Reading the interface between a minibinder and altronate dehydratase

A phenylalanine on a loop of altronate dehydratase, our target, lies against two helices of a 90-residue minibinder. Nearby, the target presents a pair of lysines and a long loop carrying several aromatic side chains. The structures here are computed, and every effect on binding is a prediction drawn from them, not a measurement.

The target sequence is: MEKLIKINPEDNVYVVRNSIQAGEQIALDGLTITFNEPLGIGHKVAAVHLAKGDKIIKFGVPIGSATTDIACGMHVHLHNMKSDYIPTYTLDHEFIKDK

The starting binder is: MVLFFIRVEFEMPDGKRYILTIRLVRLPDGTYRVTMEVVDAETGEVVERVDVRLQTEREGIQQLVRVVDHVLNKYNILQYLAERMLNFLQ

Predicted complex (target, then binder):
Amino acid sequence: MEKLIKINPEDNVYVVRNSIQAGEQIALDGLTITFNEPLGIGHKVAAVHLAKGDKIIKFGVPIGSATTDIACGMHVHLHNMKSDYIPTYTLDHEFIKDK
Amino acid sequence: MVLFFIRVEFEMPDGKRYILTIRLVRLPDGTYRVTMEVVDAETGEVVERVDVRLQTEREGIQQLVRVVDHVLNKYNILQYLAERMLNFLQ
Repeated sequence: MEKLIKINPEDNVYVVRNSIQAGEQIALDGLTITFNEPLGIGHKVAAVHLAKGDKIIKFGVPIGSATTDIACGMHVHLHNMKSDYIPTYTLDHEFIKDK
Repeated sequence: MVLFFIRVEFEMPDGKRYILTIRLVRLPDGTYRVTMEVVDAETGEVVERVDVRLQTEREGIQQLVRVVDHVLNKYNILQYLAERMLNFLQ
């Protein structure tokens, strides 16, 4: 599996290791996945069906959850997941100092 | 001890340039610190920041993975960061 890998057995996503071009087909575990858009290194692809609310595990780490059903082979990104990331703080623009 | 470090300048589609810095450090007391900062490259204004102290390396790596995944999602042009993270975890 050269372009899509699972680093940890607990992962329910593959990680793109080499950029995928639009129109490219990749065979994974008895499935053929067609990518209609390019997909860059580090991006996530569902390795199984993910139901709404399911934890997303990348590199063995729960990083967020599905916000809708995600079919196996689909790109997992902000349009269908929410991140568990929490920033420490966001600084305002220099000319706006009312917060 | 610095376990992971990246500093990369990137441009968003609107033409504005930013500098991303991410660090995972083991502190002298045996704890860990994850920091991330995105700043406007021209003005130095901080757009986004993370600064978290963690007790274990596992927790530090977990936080690092969340930060990196967030940045890759939000700033969708940072392939170099993705390569560095994959190398770090292998």

At the start, binder helix 1 places Asp69 against target Lys44 and Lys58, helix 2 covers target Ile41 and Phe59, and strand 4 runs beside target Tyr85 to Tyr89. Each step edits the working design, the best variant so far, and is compared with it.

Step 1, E48I+D51Y+R66P, scores far below the working design. No reliable pose emerges, so we reason from the old contacts. Binder Glu48 hydrogen-bonds to target Tyr85, and binder Arg66 to the backbone of target Pro62. Neither replacement can do this, and proline probably distorts helix 1 as well.

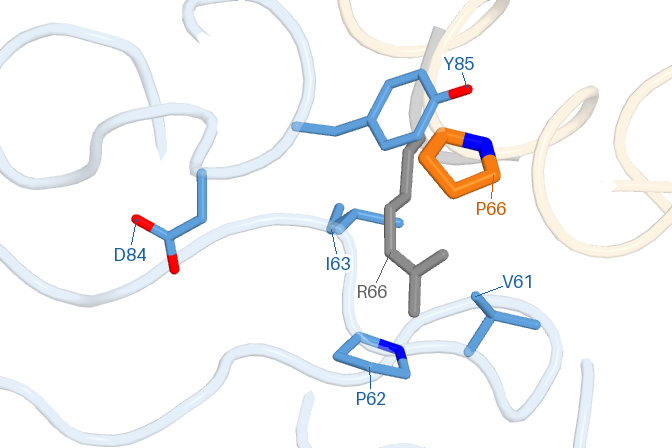
R66P near target Pro62, Ile63 and Asp84, with the old side chain gray, the new one orange and target residues blue. Here and below, any dashes link polar atoms that lie close in one sampled model; only those that persist from model to model count as bonds in the text.

Step 2, V50L+H70I+E83F, ranks about level and is not kept. Binder positions 50 and 70 both leave target Tyr85 as the pose shifts, and the new isoleucine settles against target Ser83 and Ile86. Binder Phe83 finds no lasting partner. The new packing may offset the lost hydrogen bonds along strand 4.

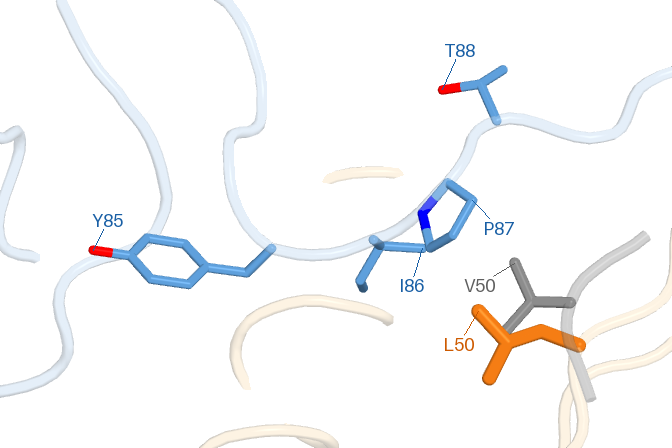
V50L beside target Tyr85, Ile86, Pro87 and Thr88.

With step 3, E45D+D69N, the modelled interaction gets much weaker, and the binder cannot be placed with confidence. Binder Glu45 is a loop residue with no regular target contact, whereas Asp69 forms salt bridges with target Lys44 and Lys58. Asparagine is similar in size but neutral, making lost charge the likelier cause.

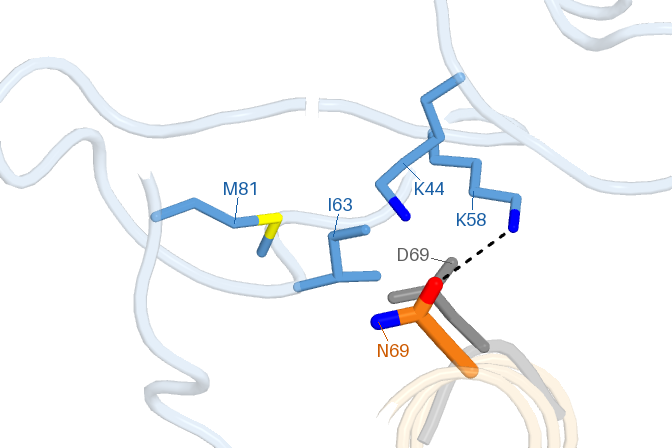
D69N with target Lys44, Lys58 and Ile63.

Step 4, N73D+A82F+M85L, scores far above the start and becomes the working design. On binder helix 1, Asp73 turns a hydrogen bond with target Lys44 into a salt bridge. On helix 2, where alanine reaches only target Ile41, phenylalanine also covers target Val15, Gly42 and Phe59. Binder Leu85 sits more firmly on that same Phe59, and binder Met12, Tyr18 and Val47 pick up target Phe95. Charge pairing and hydrophobic burial plausibly both help, but we cannot divide the credit.

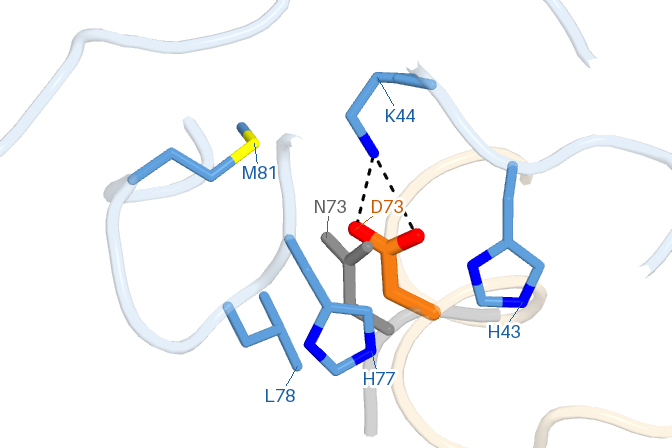
N73D among target Lys44, His77 and Leu78.

In step 5, E48K+V50K+V52N ranks far lower. All these edits lie on binder strand 4. Positions 48 and 50 lose target Tyr85, position 52 slides from target Ile86 to Pro87, and the binder moves. Reversing a charge while making two valines polar probably suits this largely nonpolar stretch of loop poorly.

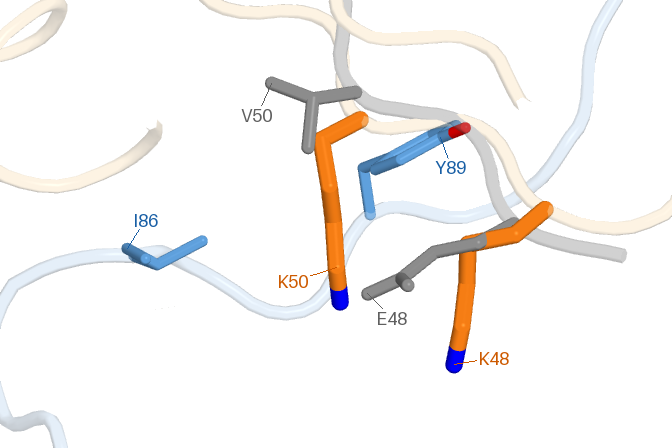
V50K and E48K near target Ile86 and Tyr89, with the old binder laid onto the new pose.

Step 6, V47F+V65W, weakens the modelled interaction. Binder Phe47 adds packing against target Leu91 and His93, but binder Trp65 gives up target Val61, and binder Phe82 comes away from target Phe59. The bulky tryptophan may crowd a spot that valine fits neatly.

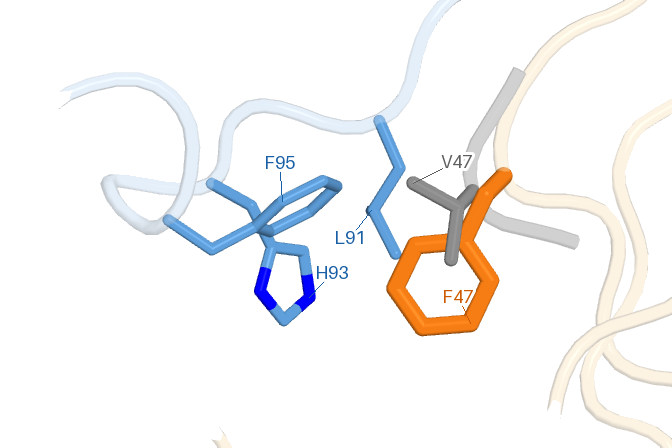
V47F with target Leu91, His93 and Phe95.

Step 7, D14T+D73E, scores below the working design. Binder Glu73 keeps the salt bridge to target Lys44 and adds hydrogen bonds to target His43 and His75. Binder loop position 14, however, loses target His93 and Phe95. Either that loss or the longer acid could be responsible; extra hydrogen bonds do not guarantee a better prediction.

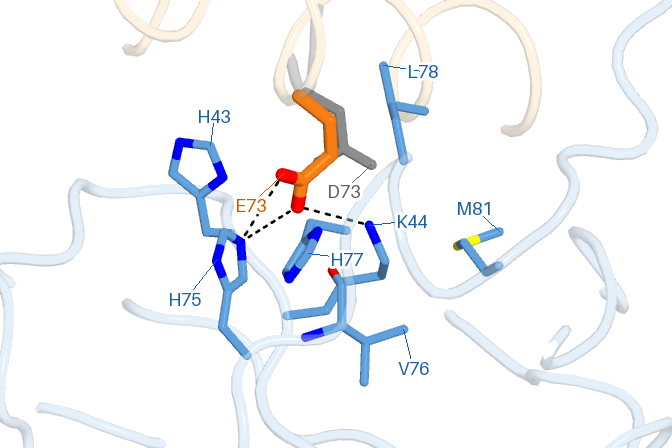
D73E among target His43, Lys44, His75 and His77.

For step 8, D51N+Y75P, the modelled interaction is much weaker. Binder position 51 loses its backbone hydrogen bond with target Thr88, position 75 leaves target Phe95, and the pose changes. Proline lacks the amide hydrogen that a helix uses, so disruption of helix 1 is a reasonable suspicion.

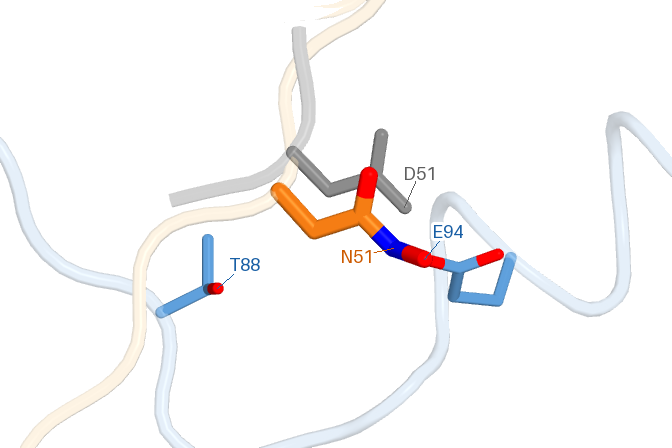
D51N near target Thr88 and Glu94.

Step 9, M12R+Q63M+V71A, ranks far lower. On binder strand 1, arginine fails to keep methionine's contact with target Phe95, while binder Met63 only grazes target Tyr85 in an altered pose. Binder position 71 has no stable target contact either way, so any effect there may come through the binder's own fold.

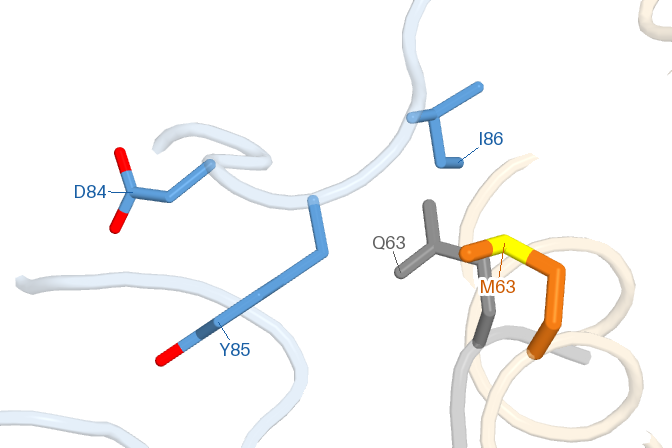
Q63M beside target Asp84, Tyr85 and Ile86.

With step 10, E83F+L86Y, the modelled interaction gets stronger, and both edits are carried forward. Binder Phe83 rests on target Ile41, and binder Tyr86 spans target Ile7 and Phe59, where leucine reaches only Ile7. Helix 2 seems to gain from a broader aromatic face. Recall that E83F finds no partner in step 2: its contacts appear to depend on its surroundings.

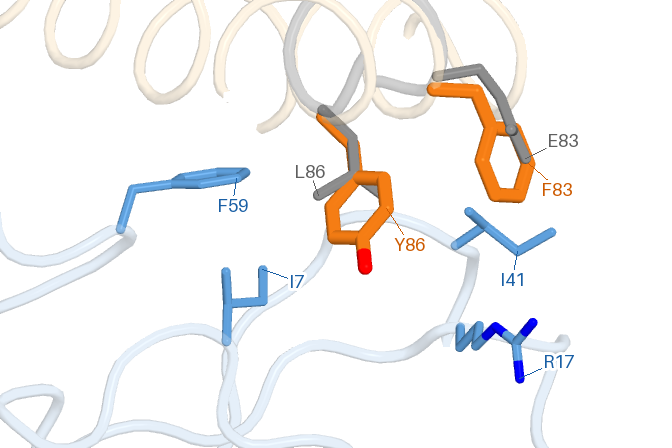
L86Y and E83F with target Ile7, Arg17, Ile41 and Phe59.

Step 11, D69T+K74L, scores far below the new working design. Binder Leu74 gains packing on target Leu78, but threonine at binder position 69 loses the salt bridges to target Lys44 and Lys58. As in step 3, the missing negative charge is the leading explanation.

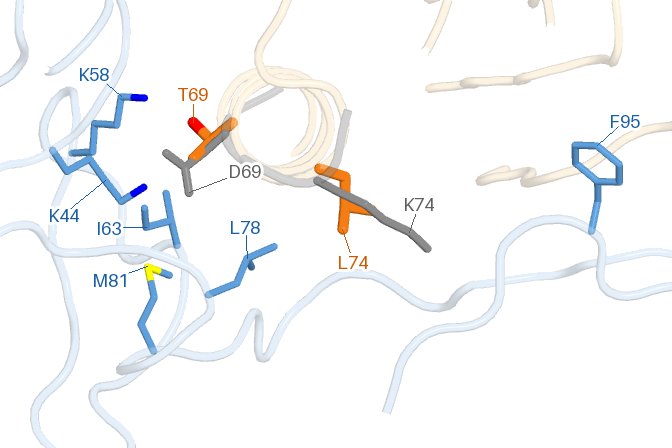
D69T and K74L near target Lys44, Lys58 and Leu78.

In step 12, Y18P+V47F ranks lower. Binder position 18 loses target Phe95, position 47 loses its backbone pairing with target Leu91, and the binder repositions. Proline may disturb strand 2. V47F also appears in step 6, but neither step tests it alone.

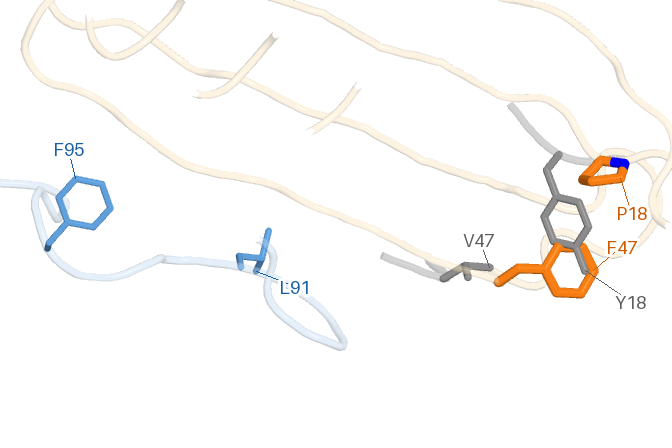
V47F and Y18P with target Leu91 and Phe95.

Step 13, H70Y+N76E, gives a weaker modelled interaction. Binder His70 hydrogen-bonds to target Tyr85, whereas the larger tyrosine lies against target Leu78. In the following binder loop, Glu76 still touches target His43 but loses asparagine's hydrogen bond. Either lost polar contact could contribute.

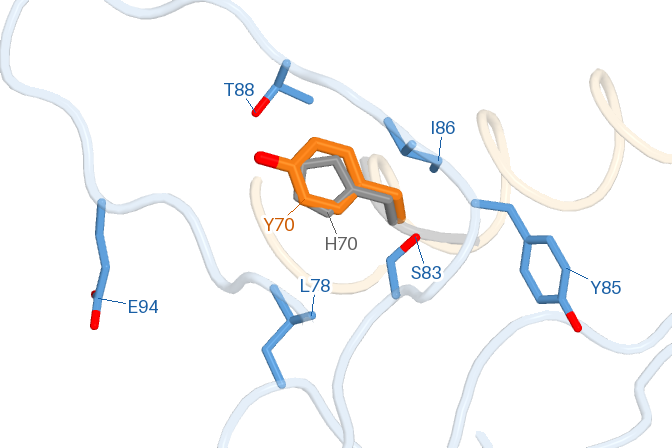
H70Y among target Leu78, Tyr85 and Ile86.

Step 14, Q63M+H70R+V71A, scores below the working design. Binder Arg70 trades target Tyr85 for Ile86, binder Met63 adds target Pro87, and binder Ala71 stays off the interface. With gains and losses elsewhere too, the contacts give no clear explanation.

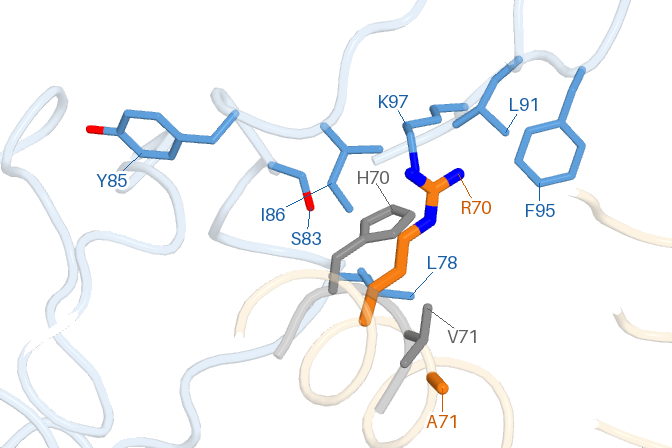
H70R and V71A near target Leu78, Tyr85 and Ile86.

In step 15, L72I+L78G ranks higher and becomes the working design. Binder Ile72 fits against target Gly42, which leucine only brushes; having no side chain, a glycine lets a partner approach the backbone closely. Binder Gly78 makes only a glancing contact with target Ile41. Elsewhere, binder Gln63 gains a hydrogen bond to the backbone of target Tyr85, while strand 4 loses hydrogen bonds with target Tyr85 and Leu91. Those strand bonds thus appear dispensable, which cautions against blaming earlier declines on them alone.

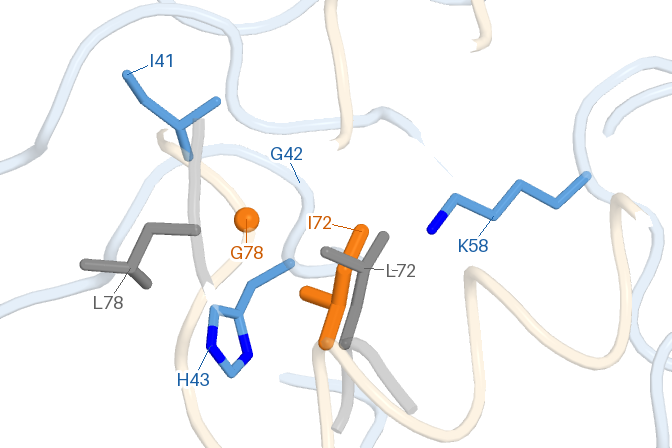
L72I and L78G beside target Ile41, Gly42 and His43.

Step 16, Q63M+L89E, leaves the modelled interaction about unchanged and is not adopted. Binder Met63 loses the hydrogen bond to the backbone of target Tyr85, and binder Glu89 still leans on target Phe59, perhaps through its nonpolar stem. Both positions seem fairly tolerant.

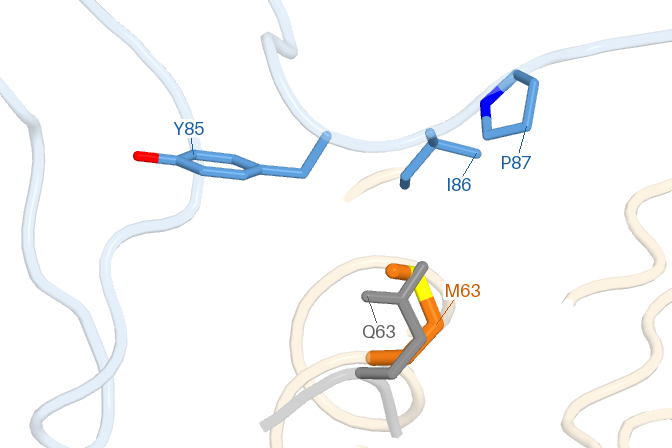
Q63M with target Tyr85, Ile86 and Pro87.

Step 17, K74R+N76D, scores about level with the working design, which stays as it is. Binder Arg74 leaves target Lys99, while binder Asp76 preserves the hydrogen bond to target His43. Compared with glutamate in step 13, this hints that length matters more than charge at position 76.

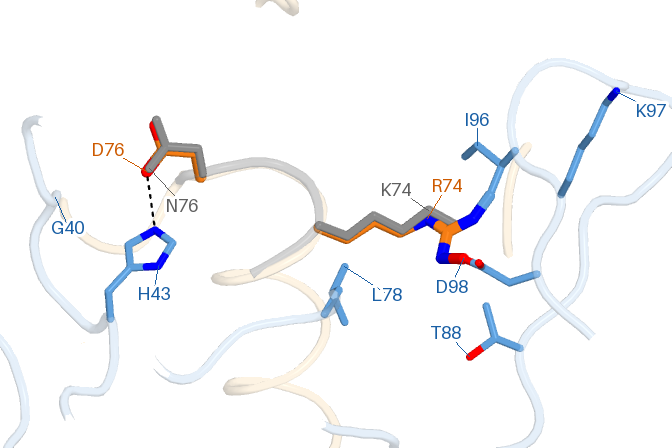
K74R and N76D near target His43, Leu78 and Ile96.

With step 18, R49N+D69W+D73S, the design ranks far lower, and no dependable pose is found. Binder Arg49 has only marginal contacts beforehand, but the other edits remove both acids facing target Lys44 and put a large ring in place of one. Lost charge pairing, perhaps with crowding, is the probable cause.

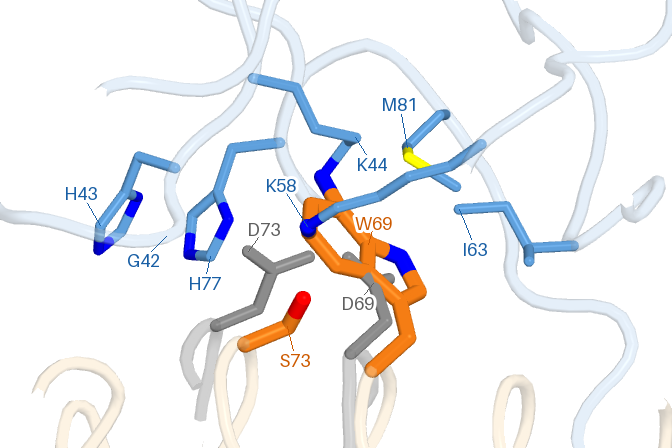
D69W and D73S among target Lys44, Lys58, Ile63 and His77.

Step 19, Q62E+Y86L, ranks about the same and is not carried forward. Binder Glu62 touches target Val61 just as glutamine does, and binder Leu86 keeps target Phe59 while losing Ile7. The tyrosine therefore looks optional, which suggests, without isolating it, a role for E83F in step 10.

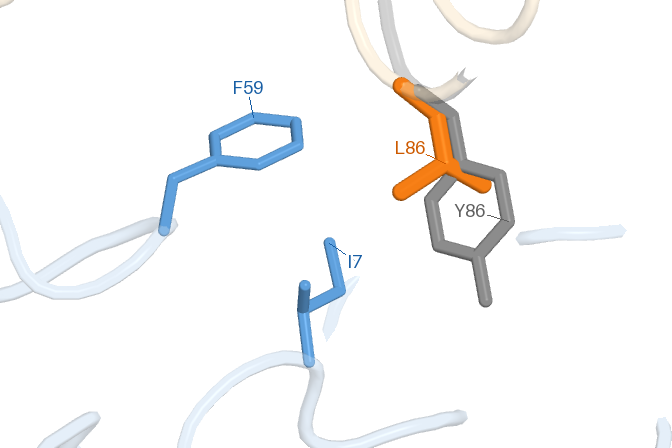
Y86L beside target Ile7 and Phe59.

The best design overall comes from step 15 and carries L72I+N73D+L78G+A82F+E83F+M85L+L86Y. It ranks far higher than the start, and its interface is predicted with confidence.

Its sequence is: MVLFFIRVEFEMPDGKRYILTIRLVRLPDGTYRVTMEVVDAETGEVVERVDVRLQTEREGIQQLVRVVDHVIDKYNIGQYLFFRLYNFLQ

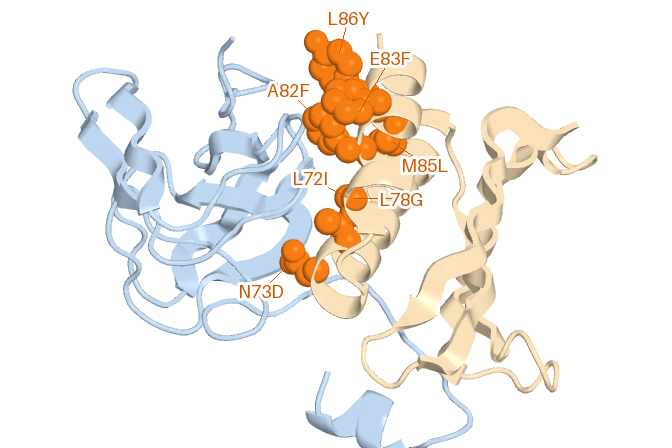
The final complex, with the target pale blue, the binder pale orange and side chains that differ from the start as orange spheres.

What does this target want from a binder? The predictions favor short acidic side chains on helix 1, with binder Asp69 pairing with target Lys44 and Lys58, and binder Asp73 also meeting that Lys44. Beside them, they favor a broad hydrophobic face over target Ile7, Val15, Ile41 and Phe59, supplied by binder Phe82, Phe83, Leu85 and either tyrosine or leucine at 86. Compact branched residues suit binder positions 65 and 72, asparagine or aspartate at 76 reaches target His43, and nonpolar residues at binder positions 50 and 52 suit target Ile86 and Pro87.

The predictions disfavor variants that remove the charge at binder position 69, put proline into a helix or strand, line strand 4 with lysines, or place bulkier residues at 65 or 70. Because the edits come in groups, each of these preferences is an inference, and the most consistently supported is to keep an acid facing the target's two lysines.